# Designing a minibinder against an archaeal CheX-like protein

The target was a chemotaxis phosphatase CheX-like domain-containing protein from Archaea.

Target sequence: MDRDELRKWIIEAVDNVLSTSFFTIVEPIIDGSPQAIEPKSGPIFHAWVELTEAENAIKIDLFFTSPFLNKITLDFLGIEEGTKLSNQDLTDMAEEIANMVAGEMVGKLGEKWLISLPTSKMETETTIAEGEVVICLTDMEGDVFFIALS

Starting binder: DAEQRLSFARRALRVLRRHGDMPDLALEQMFGKIWRFYNRYAPDDDEDELDRRVRRAGEEAEGDPTDLAAVIRLAELIVEKFERDVERERR

The two are predicted to dock like this:
Amino acid sequence: MDRDELRKWIIEAVDNVLSTSFFTIVEPIIDGSPQAIEPKSGPIFHAWVELTEAENAIKIDLFFTSPFLNKITLDFLGIEEGTKLSNQDLTDMAEEIANMVAGEMVGKLGEKWLISLPTSKMETETTIAEGEVVICLTDMEGDVFFIALS
Amino acid sequence: DAEQRLSFARRALRVLRRHGDMPDLALEQMFGKIWRFYNRYAPDDDEDELDRRVRRAGEEAEGDPTDLAAVIRLAELIVEKFERDVERERR
């Protein structure tokens, strides 16, 4: 599997999901570091999903700060700015975003690829294994989040 | 920087053009994000003609942010403004 093509496809998939459903425009940052995410107001919401086809597998990990995930979830739900959502609402949304991104990726990979159920957890820091492709993204307001591919 | 904000403006315009049937609530949200984003970089003083065109388009869209054509016109002008900003910084 071409890692550069996967990187391009995941950026496109995330852009499509966020722009159409969350009204959020994002752009990759070339020099972004996962350690640049500082948990100021709560945990990191980590959601992941696996895509499989025969012996091939791709794992997609998404890492959101609490304020960013809260903001885009309010936009998705059409709820007034400033509302603080529960951690359960945010974990549910992180999983749904992972599922949406996985669906976009299947469209690029081919219909024979299967999508796992998404999983999530709250973390105190971002943990990226060596050798993963890491993509840092920012929105128009300067908020940052991360994707890892493996 | 000027290239990054141009890239954001171009992506926003592409989204608006691609989704001509965007629901009213979604369009209001996108307008708000685009307009707030532009206003971070809008001149405080010394508006030239392009700056005034962007401001007028923004005021028109603010009056009815569910008018997709108005929001697209605003986004087009913002792209033109930021293209000019990038060109000036390269000089």
């Amino acid at each position: 599997m071409d890692r550069d093509e996967l990187r391009k496809w995941i950026i496109e998939a995330v852009d499509n999901v966020l722009s159409t459903s969350f009204f959020t425009i994002v752009e990759p940052i070339i020099d972004g570091s996962p350690q640049a995410i500082e948990p100021k107001s709560g945990p990191i919401f980590h959601a992941w999903v696996e895509l499989t086809e025969a012996e091939n597998a791709i794992k997609i990990d998404l890492f959101f700060t609490s304020p960013f995930l809260n903001k885009i979830t309010l936009d998705f739900l059409g709820i007034e700015e400033g509302t603080k959502l529960s951690n359960q609402d945010l974990t549910d949304m992180a999983e749904e975003i992972a599922n949406m991104v996985a669906g976009e990726m299947v469209g690029k990979l081919g219909e024979k690829w299967l999508i796992s159920l998404p999983t999530s957890k709250m973390e105190t820091e971002t943990t990226i294994a060596e050798g993963e492709v890491v993509i840092c993204l920012t929105d128009m307001e300067g908020d940052v989040f991360f994707i890892a591919l493996s | 920087d000027a290239e990054q904000r141009l890239s954001f403006a171009r992506r926003a315009l592409r989204v608006l053009r691609r989704h001509g049937d965007m629901p009213d609530l979604a369009l209001e949200q996108m307008f708000g994000k685009i307009w707030r984003f532009y206003n971070r970089y809008a001149p405080d003083d010394d508006e030239d003609e392009l700056d005034r065109r962007v401001r007028r388009a923004g005021e028109e869209a603010e009056g009815d942010p569910t008018d997709l054509a108005a929001v697209i016109r605003l986004a087009e002008l913002i792209v033109e403004k930021f293209e000019r900003d990038v060109e000036r910084e390269r000089r």

Every structure and outcome here was computed, and none was measured.

## The Met140 patch and the neighbouring strand

Trial 1 made the swap Phe37Ser in the binder's second helix, where the ring had rested on target Met140. The result was predicted to be a poorer binder than the current lead, then the starting design. No reliable pose emerged, but a small polar serine probably could not cover methionine's nonpolar side chain.

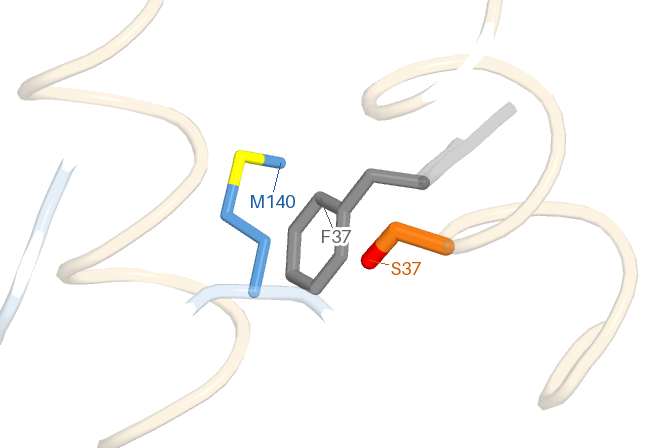
Phe37Ser beside target Met140, with the old side chain gray, the new one orange and target residues blue. In every panel, a dashed line is a polar contact in that particular model; the text goes by what most predictions agree on, which may be fewer bonds.

Trial 2 paired Phe37Ser with Phe8Leu. In the binder's first helix, Phe8 had spanned target Ile25, Val26, Glu27, Thr138, Asp139 and Met140. This binder was expected to engage the target less tightly than the lead. Its placement was uncertain, and Phe37Ser alone might have explained the decline.

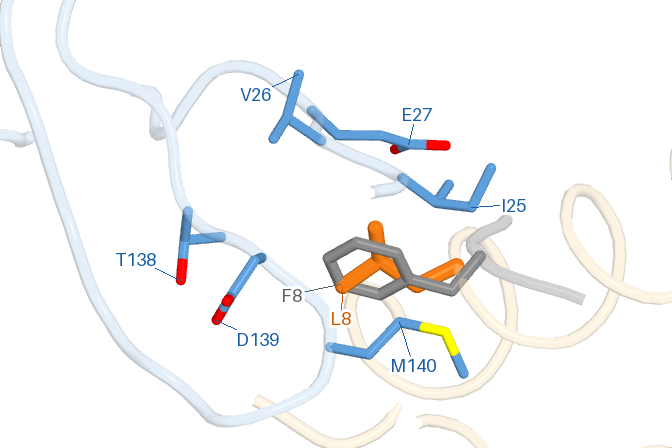
Phe8Leu with target Ile25 to Glu27 and Thr138 to Met140.

Trial 3 combined Val15Leu and Leu25Arg, at binder positions touching target Ile25 and Gly78, respectively. Relative to the lead, the modelled interaction was about unchanged, so neither swap was kept. Leu15 also reached target Ser19, while Arg25 stayed against Gly78. Both positions apparently had room for a longer side chain.

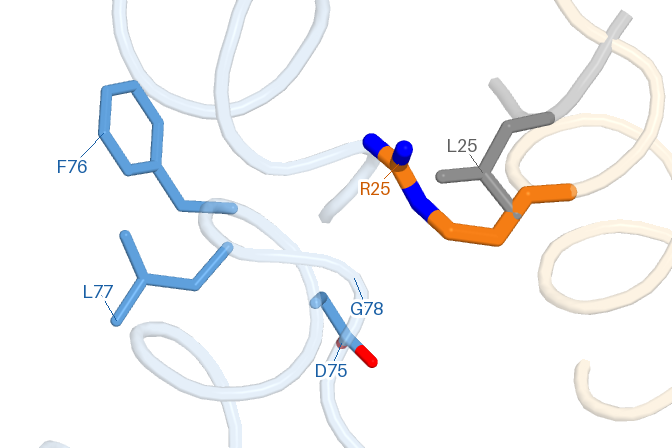
Leu25Arg beside target Asp75 to Gly78.

Trial 4 brought together Phe8His, Met30Ser and Phe37Met, replacing both rings around target Met140 and a methionine that lay on target Phe23 and Ile25. The prediction was a far poorer binder than the lead. With no dependable pose, the loss could not be apportioned, though stripping so much nonpolar bulk was a plausible cause.

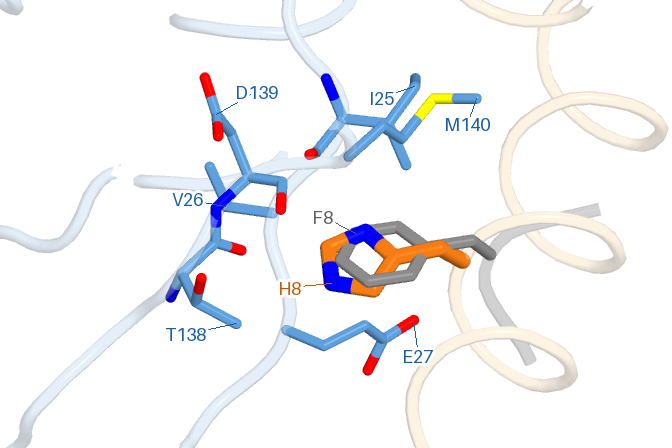
Phe8His with target Ile25 to Glu27 and Thr138 to Met140.

Trial 5 tested Ser7Arg with Phe37Ala. The serine had hydrogen-bonded to target Glu27, and the ring had covered target Met140. This binder was computed to engage the target far less tightly than the lead. It could not be placed with confidence. Since arginine suits an acidic neighbour, the missing ring was the likelier culprit.

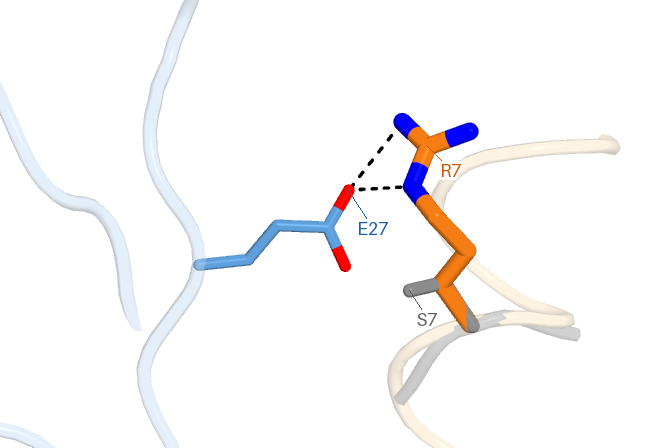
Ser7Arg next to target Glu27.

Trial 6 introduced Phe8Lys, at the broad contact between target Ile25 and Met140, and Gln29Ser, where glutamine had leaned on target Asp75. Relative to the lead, the predicted interaction was weaker, and the pose was unresolved. Despite the acids nearby, a flexible, charged lysine may have been a poor substitute for a flat ring.

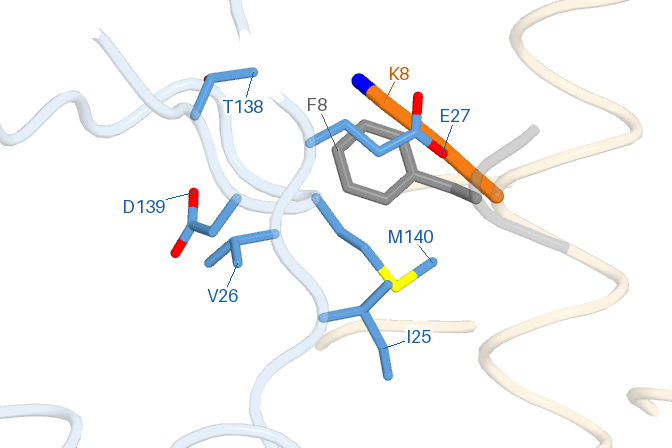
Phe8Lys with target Ile25 to Glu27 and Thr138 to Met140.

Trial 7 combined Gln4His, Ile34Val and Phe37Gly. Binder Gln4 had grazed target Glu27 and Thr138, while Ile34 had brushed the target Met140 that Phe37 covered. The variant was predicted to be a much poorer binder than the lead and had no clear pose. Glycine, which removes the side chain and tends to loosen helices, was the main suspect.

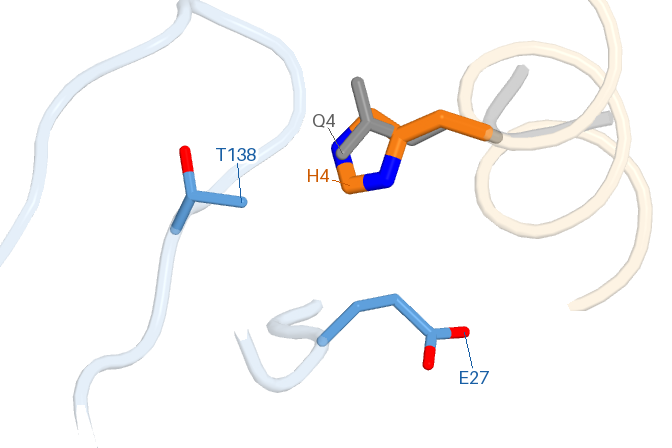
Gln4His near target Glu27 and Thr138.

Trial 8 changed the same lightly touching residues with Gln4Thr and Ile34Val. This binder was expected to engage the target about as tightly as the lead, which stayed in place. Thr4 made no lasting contact and Val34 still skimmed target Met140, suggesting that both positions were peripheral.

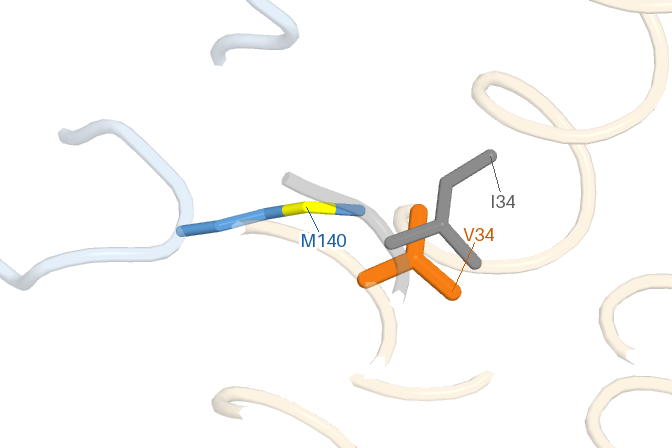
Ile34Val near target Met140.

## The target's acidic side chains

Trial 9 joined Gln4His, at the interface's edge, to Arg11Leu. Binder Arg11 had formed salt bridges with target Asp15 and Glu27 while lying against target Ile25. Relative to the lead, the computed interaction was far weaker, with no trustworthy pose. Leucine cannot pair with acids, which probably mattered, although the histidine's share was unknown.

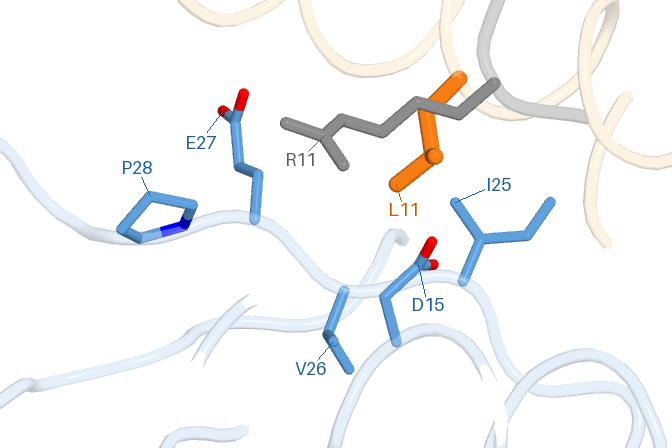
Arg11Leu with target Asp15 and Ile25 to Pro28.

Trial 10 made Gln4Trp and Gln29Glu, replacing glutamines that had brushed target Glu27 and Thr138 and rested on target Asp75, respectively. The prediction was a poorer binder than the lead. The geometry remained uncertain, but Glu29 could have been repelled by Asp75, or the tryptophan could have crowded the edge.

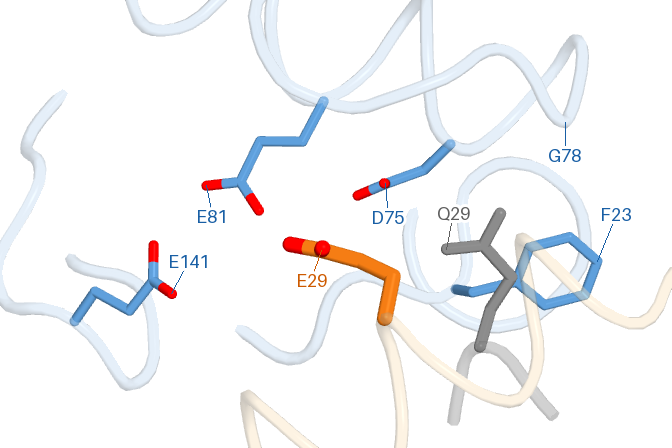
Gln29Glu with target Phe23, Asp75, Gly78, Glu81 and Glu141.

## The target's helix end and the Phe8 site

Trial 11 tested Ala26Gln alone, where the binder's alanine had touched only target Phe23. This binder was predicted to engage the target more tightly than the lead, and it became the current lead. Gln26 kept that contact, reached target Gly78 and hydrogen-bonded to the backbone of target Asp75 and Phe76. Helix ends often expose backbone groups, and the longer amide probably gained by satisfying them. Elsewhere, binder Ala12, His19 and Leu25 picked up target Met140, Phe23 and Ile79, respectively.

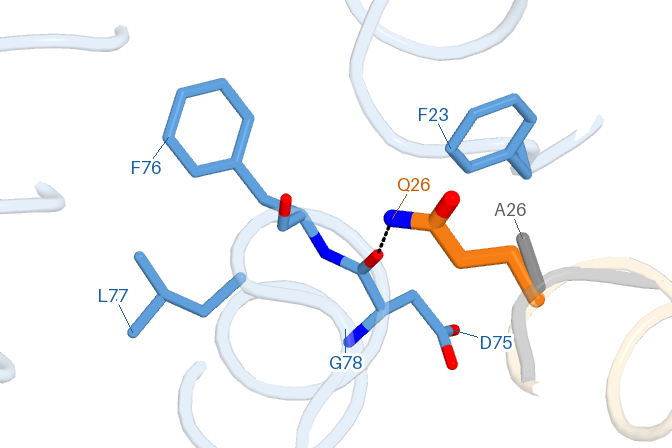
Ala26Gln with target Phe23 and Asp75 to Gly78, the old binder laid onto the new pose.

Trial 12 isolated Phe8Leu, replacing the ring that stretched from target Ile25 to Met140. Relative to the new lead, the modelled interaction was weaker. Leu8 kept most neighbours but lost target Thr138. Binder Ile34 and Arg40 gained packing around target Met140 and Glu141, while binder His19, Leu25 and Gln26 lost some. The smaller side chain seemingly underfilled the site and shifted the binder.

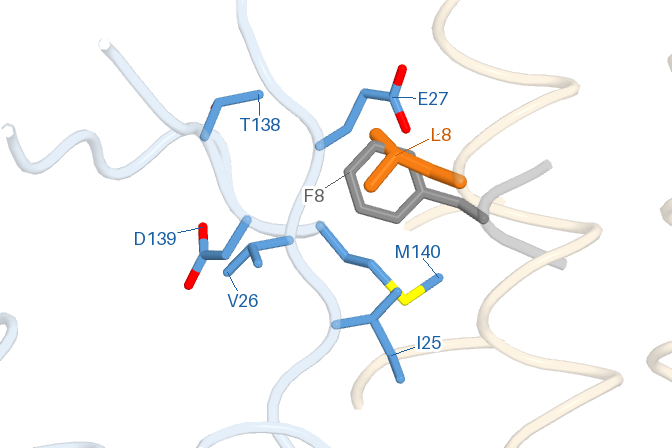
Phe8Leu with target Ile25 to Glu27 and Thr138 to Met140.

Trial 13 combined Leu25Asn, Gln26Arg and Gln29Glu. In the lead, Leu25 lay on target Gly78 and Ile79, Gln26 held the helix end, and Gln29 hydrogen-bonded to the backbone of target Ile79. The variant was predicted to be a far poorer binder than the lead and lacked a settled pose. Losing Gln26's hydrogen bonds or placing an acid near target Asp75 could each have contributed.

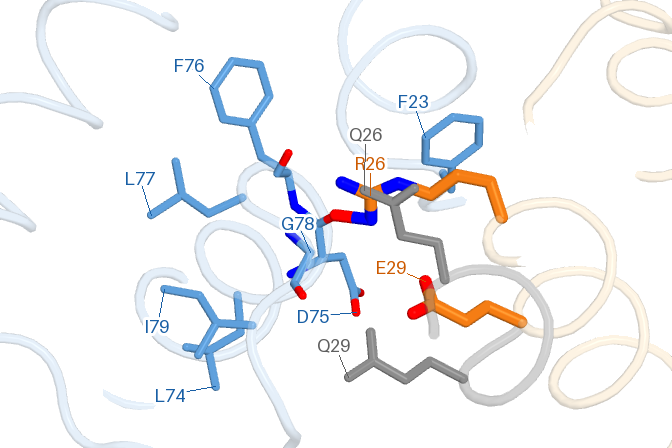
Gln26Arg and Gln29Glu with target Phe23 and Leu74 to Ile79.

Trial 14 paired Phe8Leu, again at the broad contact by target Ile25 and Met140, with Leu50Ala, at a third-helix position without persistent target contact. This binder was computed to engage the target less tightly than the lead. Its pose was unclear, and Phe8Leu may have been enough to explain the drop.

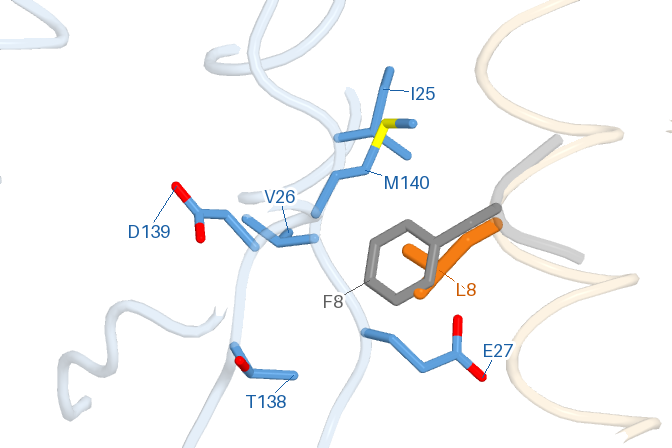
Phe8Leu with target Ile25 to Glu27 and Thr138 to Met140.

## Around target Glu27 and Asp75

Trial 15 made Arg11Lys, Arg14Asp and Gln29Ile. Binder Arg11 had bridged target Asp15 and Glu27 and bonded to the backbone of target Val26. Arg14 had no regular partner, and Gln29 had bonded to the backbone of target Ile79. Relative to the lead, the predicted interaction was far stronger, and all three swaps were carried forward.

Lys11 preserved arginine's contacts, Asp14 stayed clear of the target, and Ile29 packed against target Asp75. Binder Lys33 gained a hydrogen bond to target Thr24, while binder His19 left target Phe23. Isoleucine may have seated the second helix better, but no swap was isolated, and the contacts did not explain so large a gain.

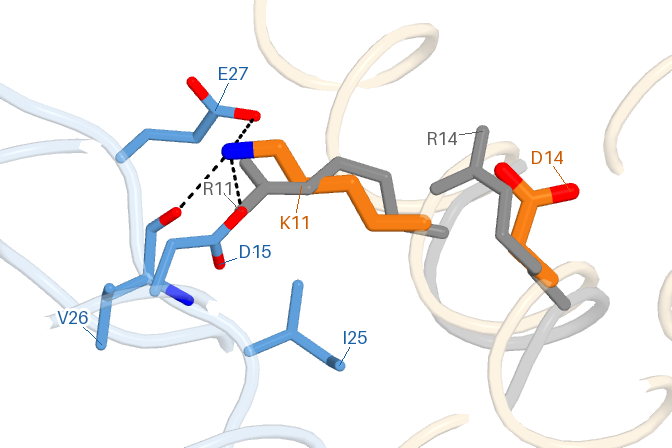
Arg11Lys and Arg14Asp with target Asp15 and Ile25 to Glu27.

Trial 16 applied Phe8Leu to this lead, in which the ring had kept all its target neighbours. The prediction was a poorer binder than the lead. Leu8 missed target Thr138 and Asp139, and binder Lys11 stopped packing on target Glu27, although binder Arg40 gained a bond to the backbone of target Glu141. Leucine again appeared too small to span the site.

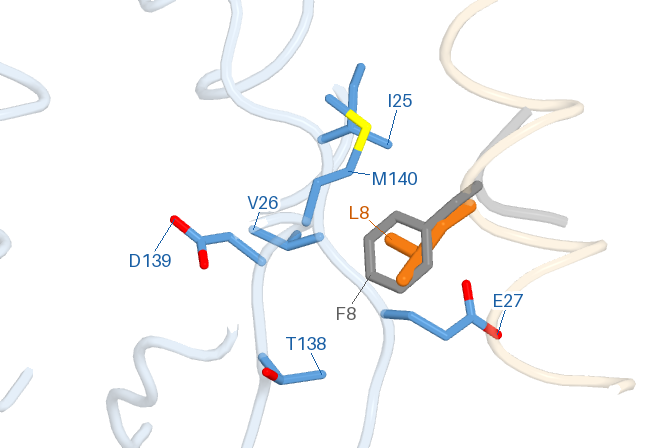
Phe8Leu with target Ile25 to Glu27 and Thr138 to Met140.

Trial 17 combined Lys11Arg, Lys33Asn and Phe37Val. Binder Lys11 had paired with target Asp15 and Glu27, and Phe37 had covered target Met140. Lys33 had bonded to target Thr24 and the Phe23 backbone and formed a salt bridge with target Asp75. This binder was expected to engage the target far less tightly than the lead, and no firm pose was found. Arginine had already made the same contacts at position 11, so the lost charge at 33 and lost ring at 37 seemed likelier causes.

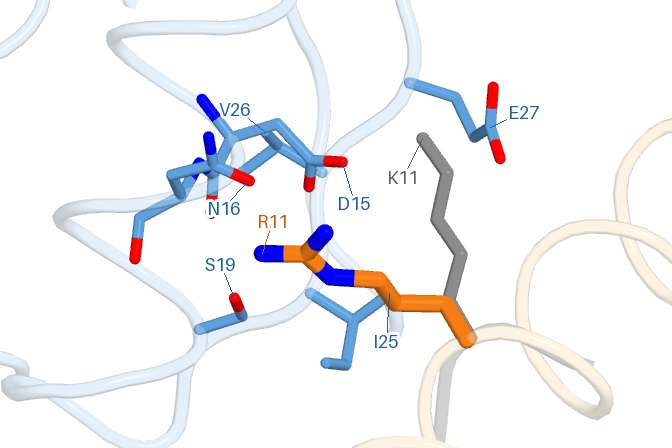
Lys11Arg with target Asp15, Asn16, Ser19 and Ile25 to Glu27, the variant laid onto the earlier design's pose.

Trial 18 paired Ser7Arg with Leu25Arg, replacing a hydrogen bond to target Glu27 and packing on target Gly78. Relative to the lead, the modelled interaction was stronger, and both swaps were kept. Arg7 lay along Glu27 and formed a salt bridge with it, while binder Lys11 gave up its packing there but retained its own bridge. Arg25 still rested on Gly78. The new salt bridge was a plausible cause, though neither swap was tested alone.

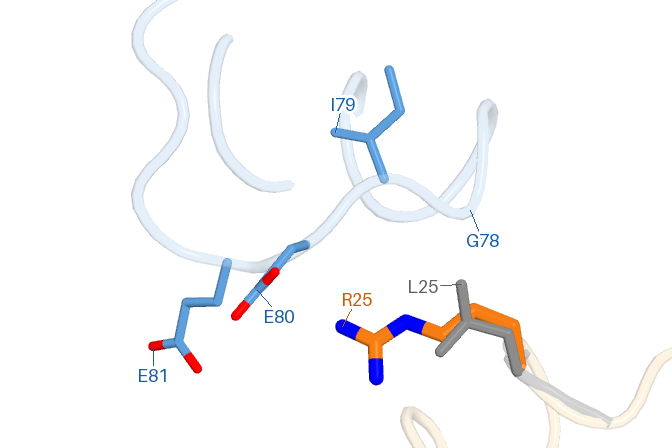
Leu25Arg beside target Gly78 to Glu81.

## What the target wants from a binder

The best design came from trial 18 and carried Ser7Arg, Arg11Lys, Arg14Asp, Leu25Arg, Ala26Gln and Gln29Ile. It was predicted to bind far better than the starting design, with a confidently modelled interface.

Final binder: DAEQRLRFARKALDVLRRHGDMPDRQLEIMFGKIWRFYNRYAPDDDEDELDRRVRRAGEEAEGDPTDLAAVIRLAELIVEKFERDVERERR

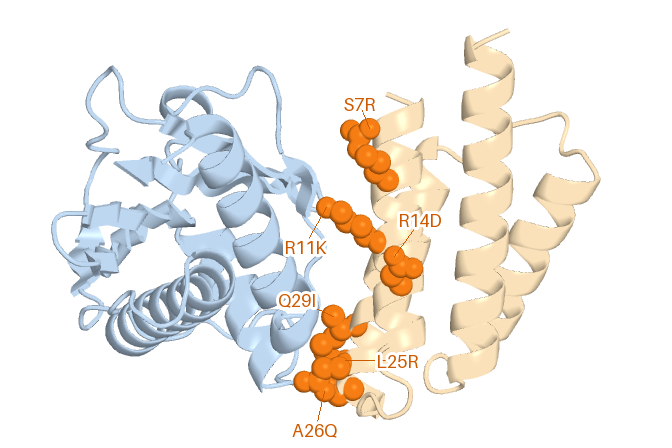
The final complex, with the target pale blue, the binder pale orange and side chains that differ from the start as orange spheres.

The predictions favored nonpolar bulk flanked by positive charge. Phenylalanine was preferred at binder position 8, between target Ile25 and Met140, and at 37, over Met140. Every variant replacing either ring fared worse. Binder Met30 supplied further packing on target Phe23.

Around these contacts, the favored designs met the target's acids with basic side chains: Arg7 at Glu27, Lys11 at Asp15 and Glu27, Lys33 at Asp75, and the untested Arg36 at Glu141. At the target's helix end, they used glutamine at binder position 26 to hydrogen-bond to the backbone, with isoleucine at 29 alongside. Binder positions 4, 15, 25 and 34 tolerated some change.

The predictions argued against shrinking either ring and, less firmly because those swaps came in groups, against removing the positive charge at 11 or 33 or placing an acid at 29.